# Designing a minibinder for a Trm112 family protein

The target was a Trm112 family protein from unclassified Nitrososphaerota.

Target sequence: MNKKMIEILACPIDKHFPLELFELVSKGEVVSEGIIFCTKCSRFYPIIDEIPDMLPDELRDKNQHIEFLKKYKDDLPSKIVNEGLPWHL

Starting binder sequence: QKKPVPKIKIMRDEDGKRIYVVLYRIDDDGNIEARPVAVFEVDEDDDDLEELLKEIAEFAKKLFSRYLKRLGISGTITITRKNNNWTLVIQ

This is the structural model for those sequences.
């Protein structure tokens, strides 16, 4: 995801704007792994292979996202890792 | 049977300040469901609005491709633009 896109992206669930971006792996302006976080509803949307997964909760891959949180637990704040929605560690 | 579902529609709000990326799918009950999967806040007076719409369409295509791959659906994603509406389907 081009990191400048965060400047126009709103939460697909509650339309909160702006969202927070946590860059974990980037090459220049492209975030290949990261988290988009909504401070209003506490939902996180992982960026995997440059694509944020912003699908509705029931269409998301829970196991993939839990493993993502485990991989980066020491690089992410507790509000995401331990309290984030739709699931956390 | 020829169904253009799943598909994505990219639509502007009535005031032109929001762009919705909406996924149309068959739910577990066999009904067509429409869900927002991205929402963008845009400046309707931005000189770069046309380029921004193109970037949103590429974003929607990548998101749609990942969704289709997760469902085991293969094919070519075709983008059709009529006026200010974009439709992404798989063929």
């Amino acid at each position: 995801m081009n990191k400048k896109m965060i400047e126009i992206l709103a939460c697909p669930i509650d339309k909160h704007f702006p969202l927070e971006l946590f860059e974990l792996v980037s090459k220049g302006e492209v975030v290949s792994e990261g988290i988009i976080f909504c401070t209003k509803c506490s939902r996180f949307y992982p960026i995997i292979d440059e694509i944020p997964d912003m699908l509705p909760d029931e269409l998301r891959d829970k196991n993939q996202h839990i493993e993502f949180l485990k991989k980066y637990k020491d690089d992410l704040p507790s509000k995401i890792v331990n309290e984030g929605l739709p699931w956390h560690l | 049977q020829k169904k253009p579902v799943p598909k994505i529609k990219i639509m502007r709000d009535e005031d032109g300040k929001r762009i919705y990326v909406v996924l149309y799918r068959i739910d577990d009950d066999g009904n067509i469901e429409a869900r927002p999967v991205a929402v963008f806040e845009v400046d309707e007076d931005d000189d770069d609005l046309e380029e921004l719409l193109k970037e949103i369409a590429e974003f929607a295509k990548k998101l749609f491709s990942r969704y289709l791959k997760r469902l085991g659906i293969s094919g070519t994603i075709t983008i059709t633009r009529k006026n200010n509406n974009w439709t992404l389907v798989i063929q």

All structures and effects on binding described here were computed, not measured.

## R35Y, A38S, E41F and K62P

The mutant carrying R35Y, A38S, E41F and K62P had compromised predicted affinity relative to the starting binder, the initial working design. Tyrosine at binder position 35, on strand 3, reached target Leu59 but gave up arginine's salt bridge to target Glu58. Binder Ser38 only grazed the target, and binder Phe41 repeated glutamate's contacts with target Ile8 and Phe17. Binder Pro62 still touched target Ile51, but proline lacks a backbone NH and may have strained helix 1.

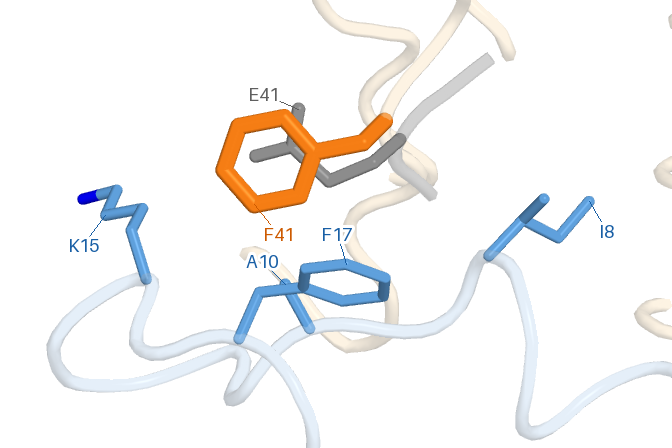
Mutation E41F near target Ile8, Ala10, Lys15 and Phe17, with the old side chain gray, the new one orange and target residues blue. Only one of the repeated predictions is pictured each time, with dashes for its possible hydrogen bonds; a bond that most other predictions lack is treated as absent in the text.

## R18W, R35L, V37M and F40V

With R18W, R35L, V37M and F40V, the binder was expected to bind less tightly. The binder's Trp18 and Met37 kept their predecessors' partners, target Lys15 and Leu55 respectively, while R35L removed the salt bridge to target Glu58. On strand 3, binder Phe40 had covered target Met5, Ile8 and Leu9, whereas the smaller valine reached only Ile8. Both the lost charge pair and the reduced hydrophobic cover were plausible causes.

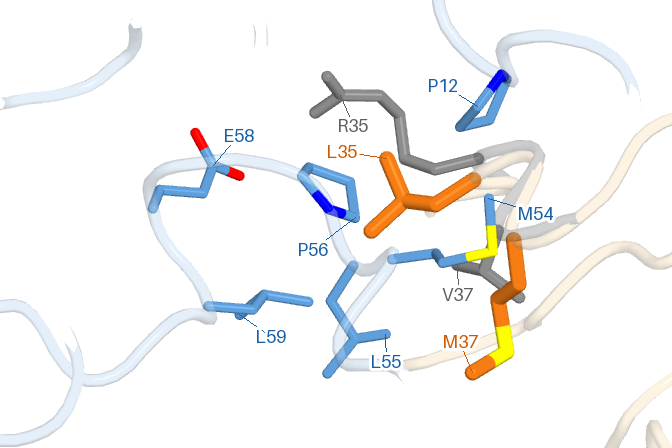
Mutations V37M and R35L near target Met54, Leu55, Pro56, Glu58 and Leu59.

## L52Y, E55L, R66M and I79V

Combining L52Y, E55L, R66M and I79V raised predicted affinity, and this mutant became the working design. On binder helix 1, Tyr52 kept leucine's contact with target Ile8, reached target Lys4 and hydrogen-bonded to target Glu7. Binder Leu55 lay against target Asn2 and Lys4, where glutamate had merely brushed target Met5. Binder Met66 traded arginine's hydrogen bonds to the backbone of target Ile48 and Ile51 for contact with target Asp53 and Leu55. Binder Val79, on strand 4, had no lasting partner on the target.

Binder Asp48 also gained a salt bridge to target Lys4. Better coverage of the target's N-terminal end probably helped, though no single mutation could be credited.

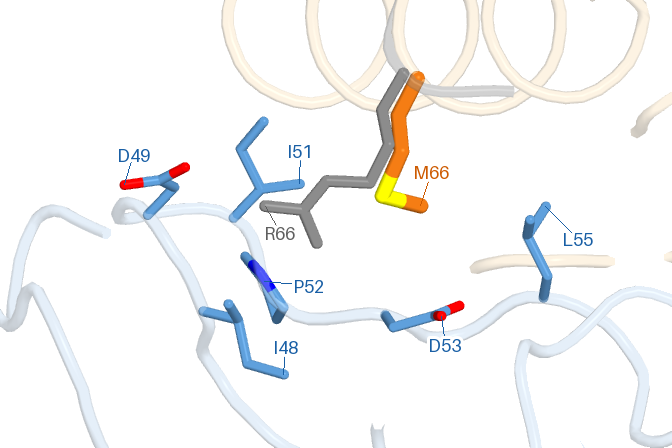
Mutation R66M near target Ile48, Ile51, Asp53 and Leu55.

## R18Y and F59E

R18Y and F59E were expected to leave the complex about as stable as before, so the working design stood. Tyrosine at binder position 18, on strand 2, removed a positive charge beside target Lys15. On helix 1, binder Glu59 lost phenylalanine's contacts with target Pro52 and Met54, but kept target Met5, reached target Met1 and hydrogen-bonded to the backbone of target Asn2. Gains and losses may have cancelled.

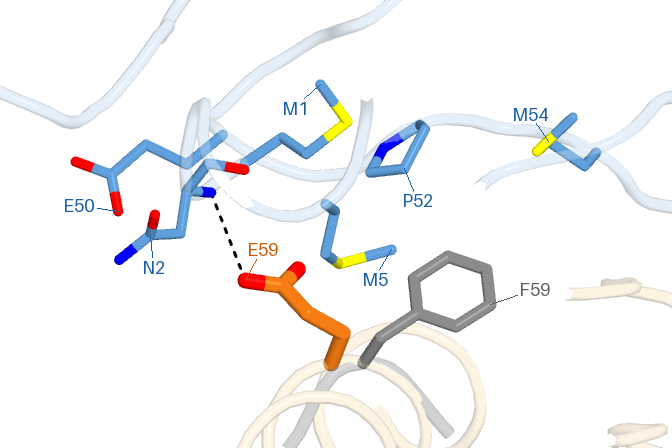
Mutation F59E near target Met1, Asn2, Met5, Pro52 and Met54.

## E33D and F40L

The E33D and F40L mutant was predicted to be on par with the working design and was not adopted. Binder Asp33, on strand 3, still placed a negative charge near target Glu58. Binder Leu40 held target Ile8 and Leu9, and although it missed target Met5, binder Leu55 picked up that contact. Leucine thus seemed large enough for this hydrophobic patch.

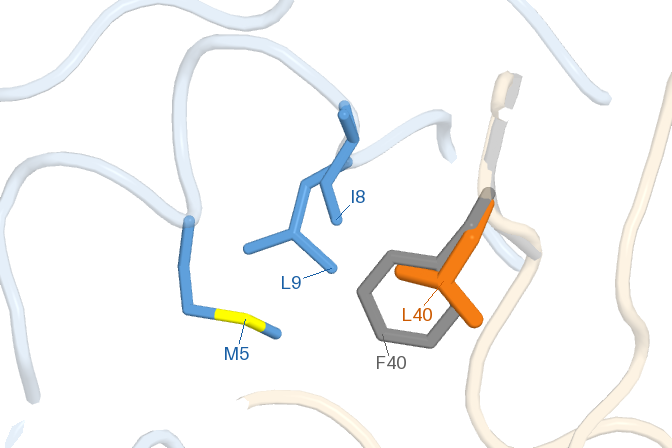
Mutation F40L near target Met5, Ile8 and Leu9.

## R25Y and E41L

With R25Y and E41L, predicted affinity increased, and both were carried into the working design. On strand 2, binder Arg25 had touched only target Leu59. Tyrosine spread across target Pro56, Glu58 and Leu59 and hydrogen-bonded to Glu58, while binder Glu33 no longer sat close to that like charge.

Binder Leu41 kept the backbone hydrogen bond to target Ile8 and the contact with target Phe17. Leucine plausibly suited an aromatic neighbor better than glutamate did, but the pair's contributions were not separated.

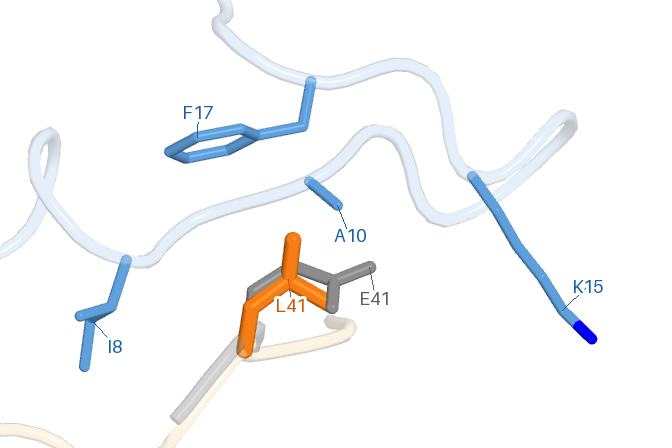
Mutation E41L near target Ile8, Ala10, Lys15 and Phe17.

## Y25H and L41W

Y25H and L41W compromised predicted affinity and were dropped. The shorter binder His25 retained only target Leu59, losing target Pro56 and the hydrogen bond to target Glu58. Binder Trp41 had the same partners as leucine, so its bulk added nothing visible. The retreat at position 25 offered the clearer explanation, although binder Asp48 also lost target Lys4.

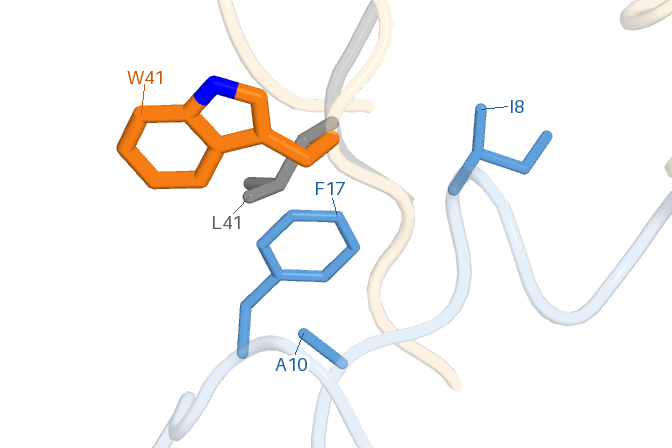
Mutation L41W near target Ile8, Ala10 and Phe17.

## D48E and F59Y

With D48E and F59Y, the binder was expected to bind about as tightly, and the working design was kept. Binder Glu48, on helix 1, preserved the salt bridge to target Lys4 but approached the negative charge of target Glu7. Binder Tyr59 stayed against target Met5 and Pro52 and hydrogen-bonded to the Pro52 backbone, while losing target Met54. Each mutation appeared to trade a little for a little.

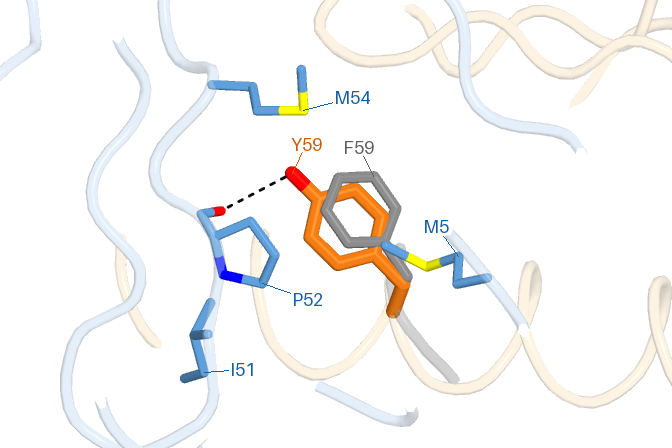
Mutation F59Y near target Met5, Ile51, Pro52 and Met54.

## V39Q, Y52R, L55F and F59L

Together, V39Q, Y52R, L55F and F59L lowered predicted affinity and were set aside. Binder Gln39 kept strand 3's backbone hydrogen bond to target Ala10, reached target Pro12 and Lys15, and hydrogen-bonded to the Pro12 backbone. Binder Arg52 formed a salt bridge with target Glu7. However, the binder's Arg52 and Phe55 both lost target Lys4, and binder Leu59 lost target Met54. The new polar interactions apparently could not offset poorer packing along the binder's helix.

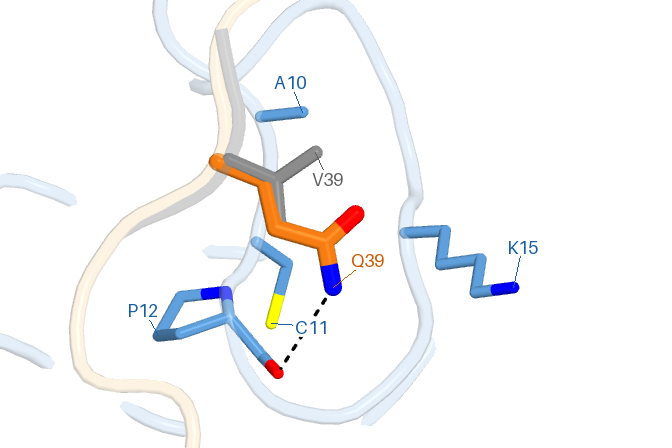
Mutation V39Q near target Ala10, Cys11, Pro12 and Lys15.

## Y20F, P36E, D48A and L55E

Y20F, P36E, D48A and L55E were expected to weaken the complex and were not kept. Without a hydroxyl, binder Phe20 on strand 2 lost the hydrogen bond to target Lys15 and most of that contact, though binder Glu36 gained a salt bridge there. Binder Ala48 could not pair with target Lys4, and binder Glu55 left target Asn2 and Lys4 for Met5. Uncovering Lys4 may have contributed, as may binder Tyr25's lost hydrogen bond to target Glu58.

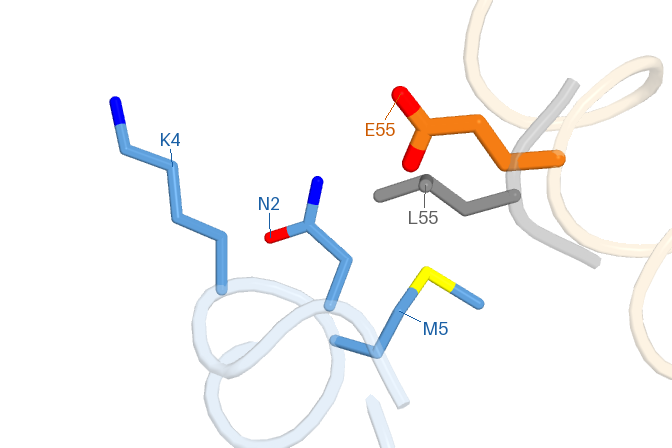
Mutation L55E near target Asn2, Lys4 and Met5.

## K3N and F59Y

The K3N and F59Y mutant was predicted to match the working design, which stayed in place. Binder position 3 lay in a loop and made no sustained target contact with either side chain, so this nearly isolated F59Y. Tyrosine again exchanged target Met54 for a hydrogen bond to the backbone of target Pro52, suggesting that the extra bond brought no net benefit.

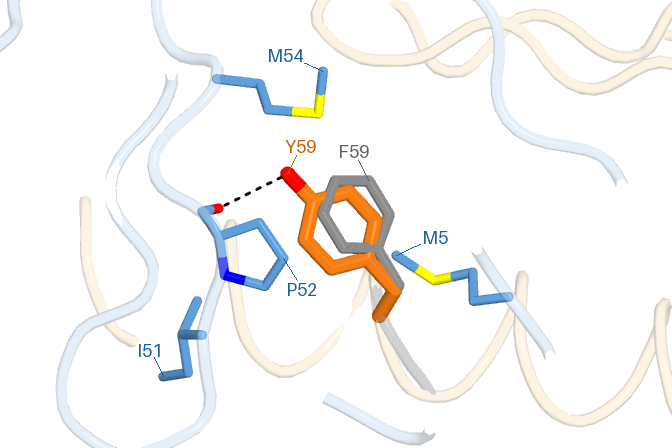
Mutation F59Y near target Met5, Ile51, Pro52 and Met54.

## Y25L, R35M, F40W and E51Q

With Y25L, R35M, F40W and E51Q, predicted affinity decreased sharply, and the mutant was discarded. Binder Leu25 lost stable contact with the target, and binder Met35 could not form a salt bridge, so target Glu58 lost both polar partners. That was a likely cause of the large drop. Binder Trp40 still covered target Met5, Ile8 and Leu9, and binder Gln51 still touched target Lys4, although a cost from tryptophan's bulk could not be excluded.

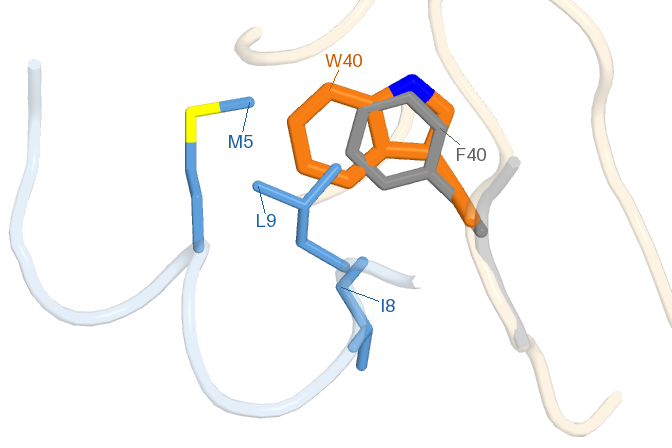
Mutation F40W near target Met5, Ile8 and Leu9.

## L63M and M66F

Predicted affinity was compromised by L63M and M66F, both on helix 1, and neither was retained. Binder Met63 touched target Leu55 as leucine had. Binder Phe66 kept target Ile51 and Asp53 but lost target Leu55, and binder Tyr25 lost its hydrogen bond to target Glu58. A rigid ring may have fitted less well than flexible methionine, but these modest contact changes did not settle the cause.

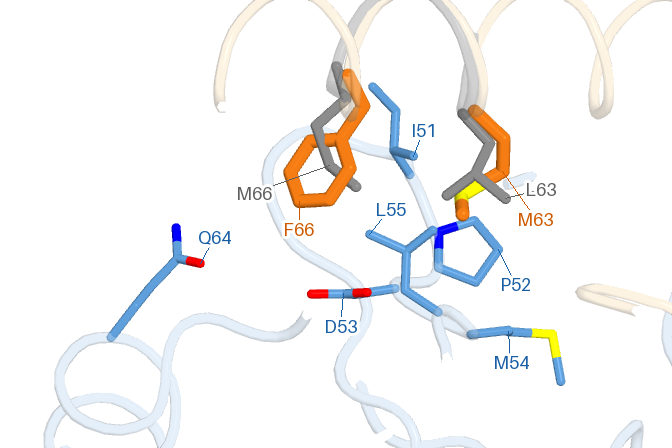
Mutations M66F and L63M near target Ile51, Pro52, Asp53 and Leu55.

## P36W, L55T, F59W and K62V

With P36W, L55T, F59W and K62V, the binder was expected to bind far less tightly, so the working design remained. Binder Trp36 reached target Lys15, but binder Tyr20 lost it. Binder Thr55 left target Asn2 and Lys4 for Met5, and binder Trp59, despite its size, kept only target Pro52. Binder Val62 still met target Ile51. Besides the poorer packing, the β-branched threonine and valine may have destabilized the helix.

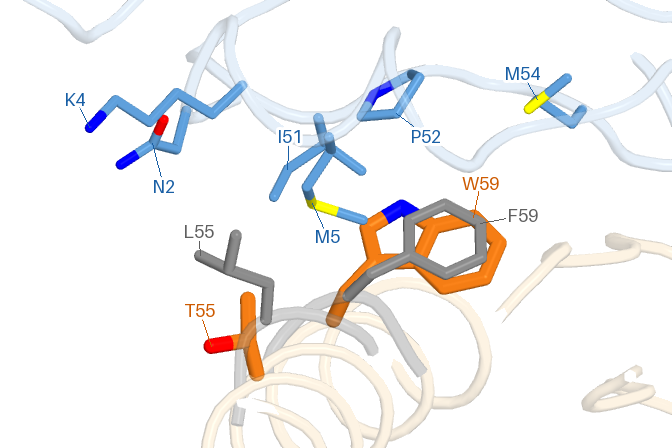
Mutations F59W and L55T near target Asn2, Lys4, Met5, Pro52 and Met54.

## V37Y, A38F, Y52D and Y67L

V37Y, A38F, Y52D and Y67L caused a large fall in predicted affinity and were rejected. The binder's Tyr37 and Phe38 both touched target Met54, possibly crowding a strand that had carried small side chains there. Binder Leu67, on helix 1, lost target Leu59. Binder Asp52 lost all of tyrosine's contacts, plausibly because it was short and shared the charge of target Glu7.

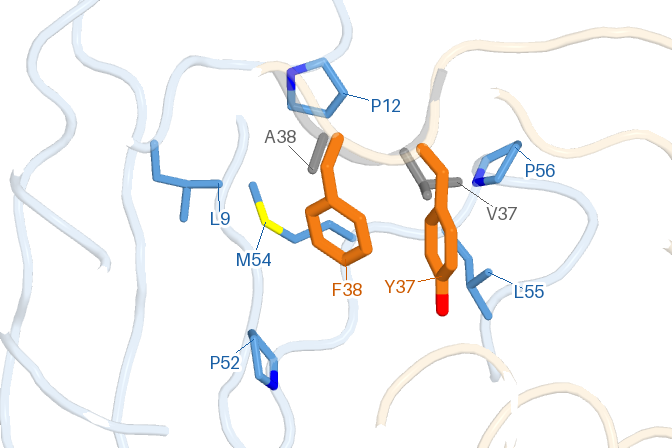
Mutations V37Y and A38F near target Met54, Leu55 and Pro56.

## Y52F, F59Y, M66R and T78V

Y52F, F59Y, M66R and T78V were expected to leave the complex's strength essentially unchanged and were not adopted. Binder Phe52 still covered target Lys4 and Ile8, suggesting that the ring mattered more than the hydrogen bond to target Glu7. Binder Arg66 regained its hydrogen bonds to the backbone of target Ile48 and Ile51, so methionine did not appear essential. Binder Tyr59 again lost target Met54, and binder position 78, on strand 4, stayed out of steady contact.

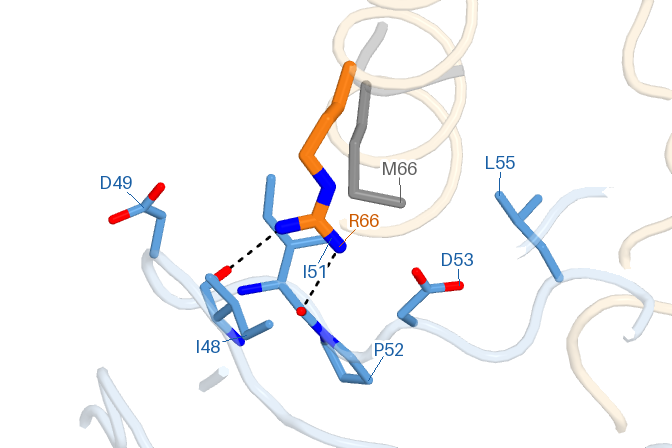
Mutation M66R near target Ile48, Ile51, Asp53 and Leu55.

## The best design

The best design carried R25Y, E41L, L52Y, E55L, R66M and I79V. Its interface was modelled with confidence, and it was predicted to bind more tightly than the starting binder.

Final sequence: QKKPVPKIKIMRDEDGKRIYVVLYYIDDDGNIEARPVAVFLVDEDDDDLEEYLKLIAEFAKKLFSMYLKRLGISGTITVTRKNNNWTLVIQ

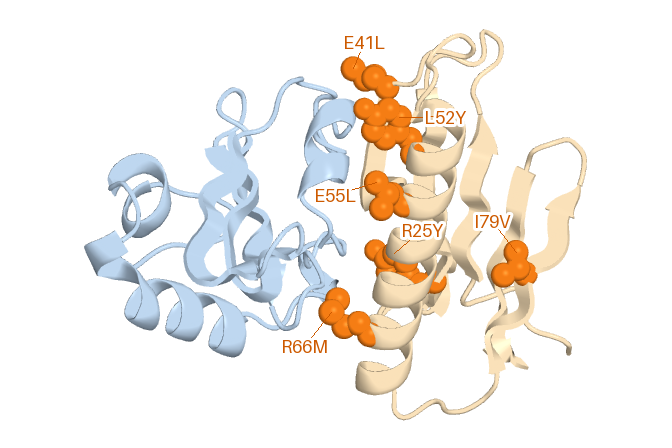
The final complex, with the target pale blue, the binder pale orange and side chains that differ from the start as orange spheres.

## What this target wanted from a binder

The predictions favored a strand whose backbone, at binder positions 39 and 41, hydrogen-bonded to target Ala10 and Ile8. Phenylalanine or leucine at binder position 40 covered the neighboring hydrophobic patch, and leucine at 41 lay against target Phe17.

On the binder's helix, they favored an aromatic ring at 52 and leucine at 55 over the target's N-terminal end. Binder position 59 accepted phenylalanine or tyrosine, and 66 methionine or arginine. Around target Pro56, Glu58 and Leu59, they favored the binder's Tyr25 and Arg35, which combined packing with polar bonds to the glutamate.

Because mutations came in groups, the warnings were tentative. Predicted affinity fell in every mutant that replaced binder Tyr25, Arg35 or, once installed, Leu55. It also fell in those with a charge at binder position 52, proline or valine at 62, or a newly added tryptophan. Extra bulk and extra hydrogen bonds were no guarantee of tighter predicted binding.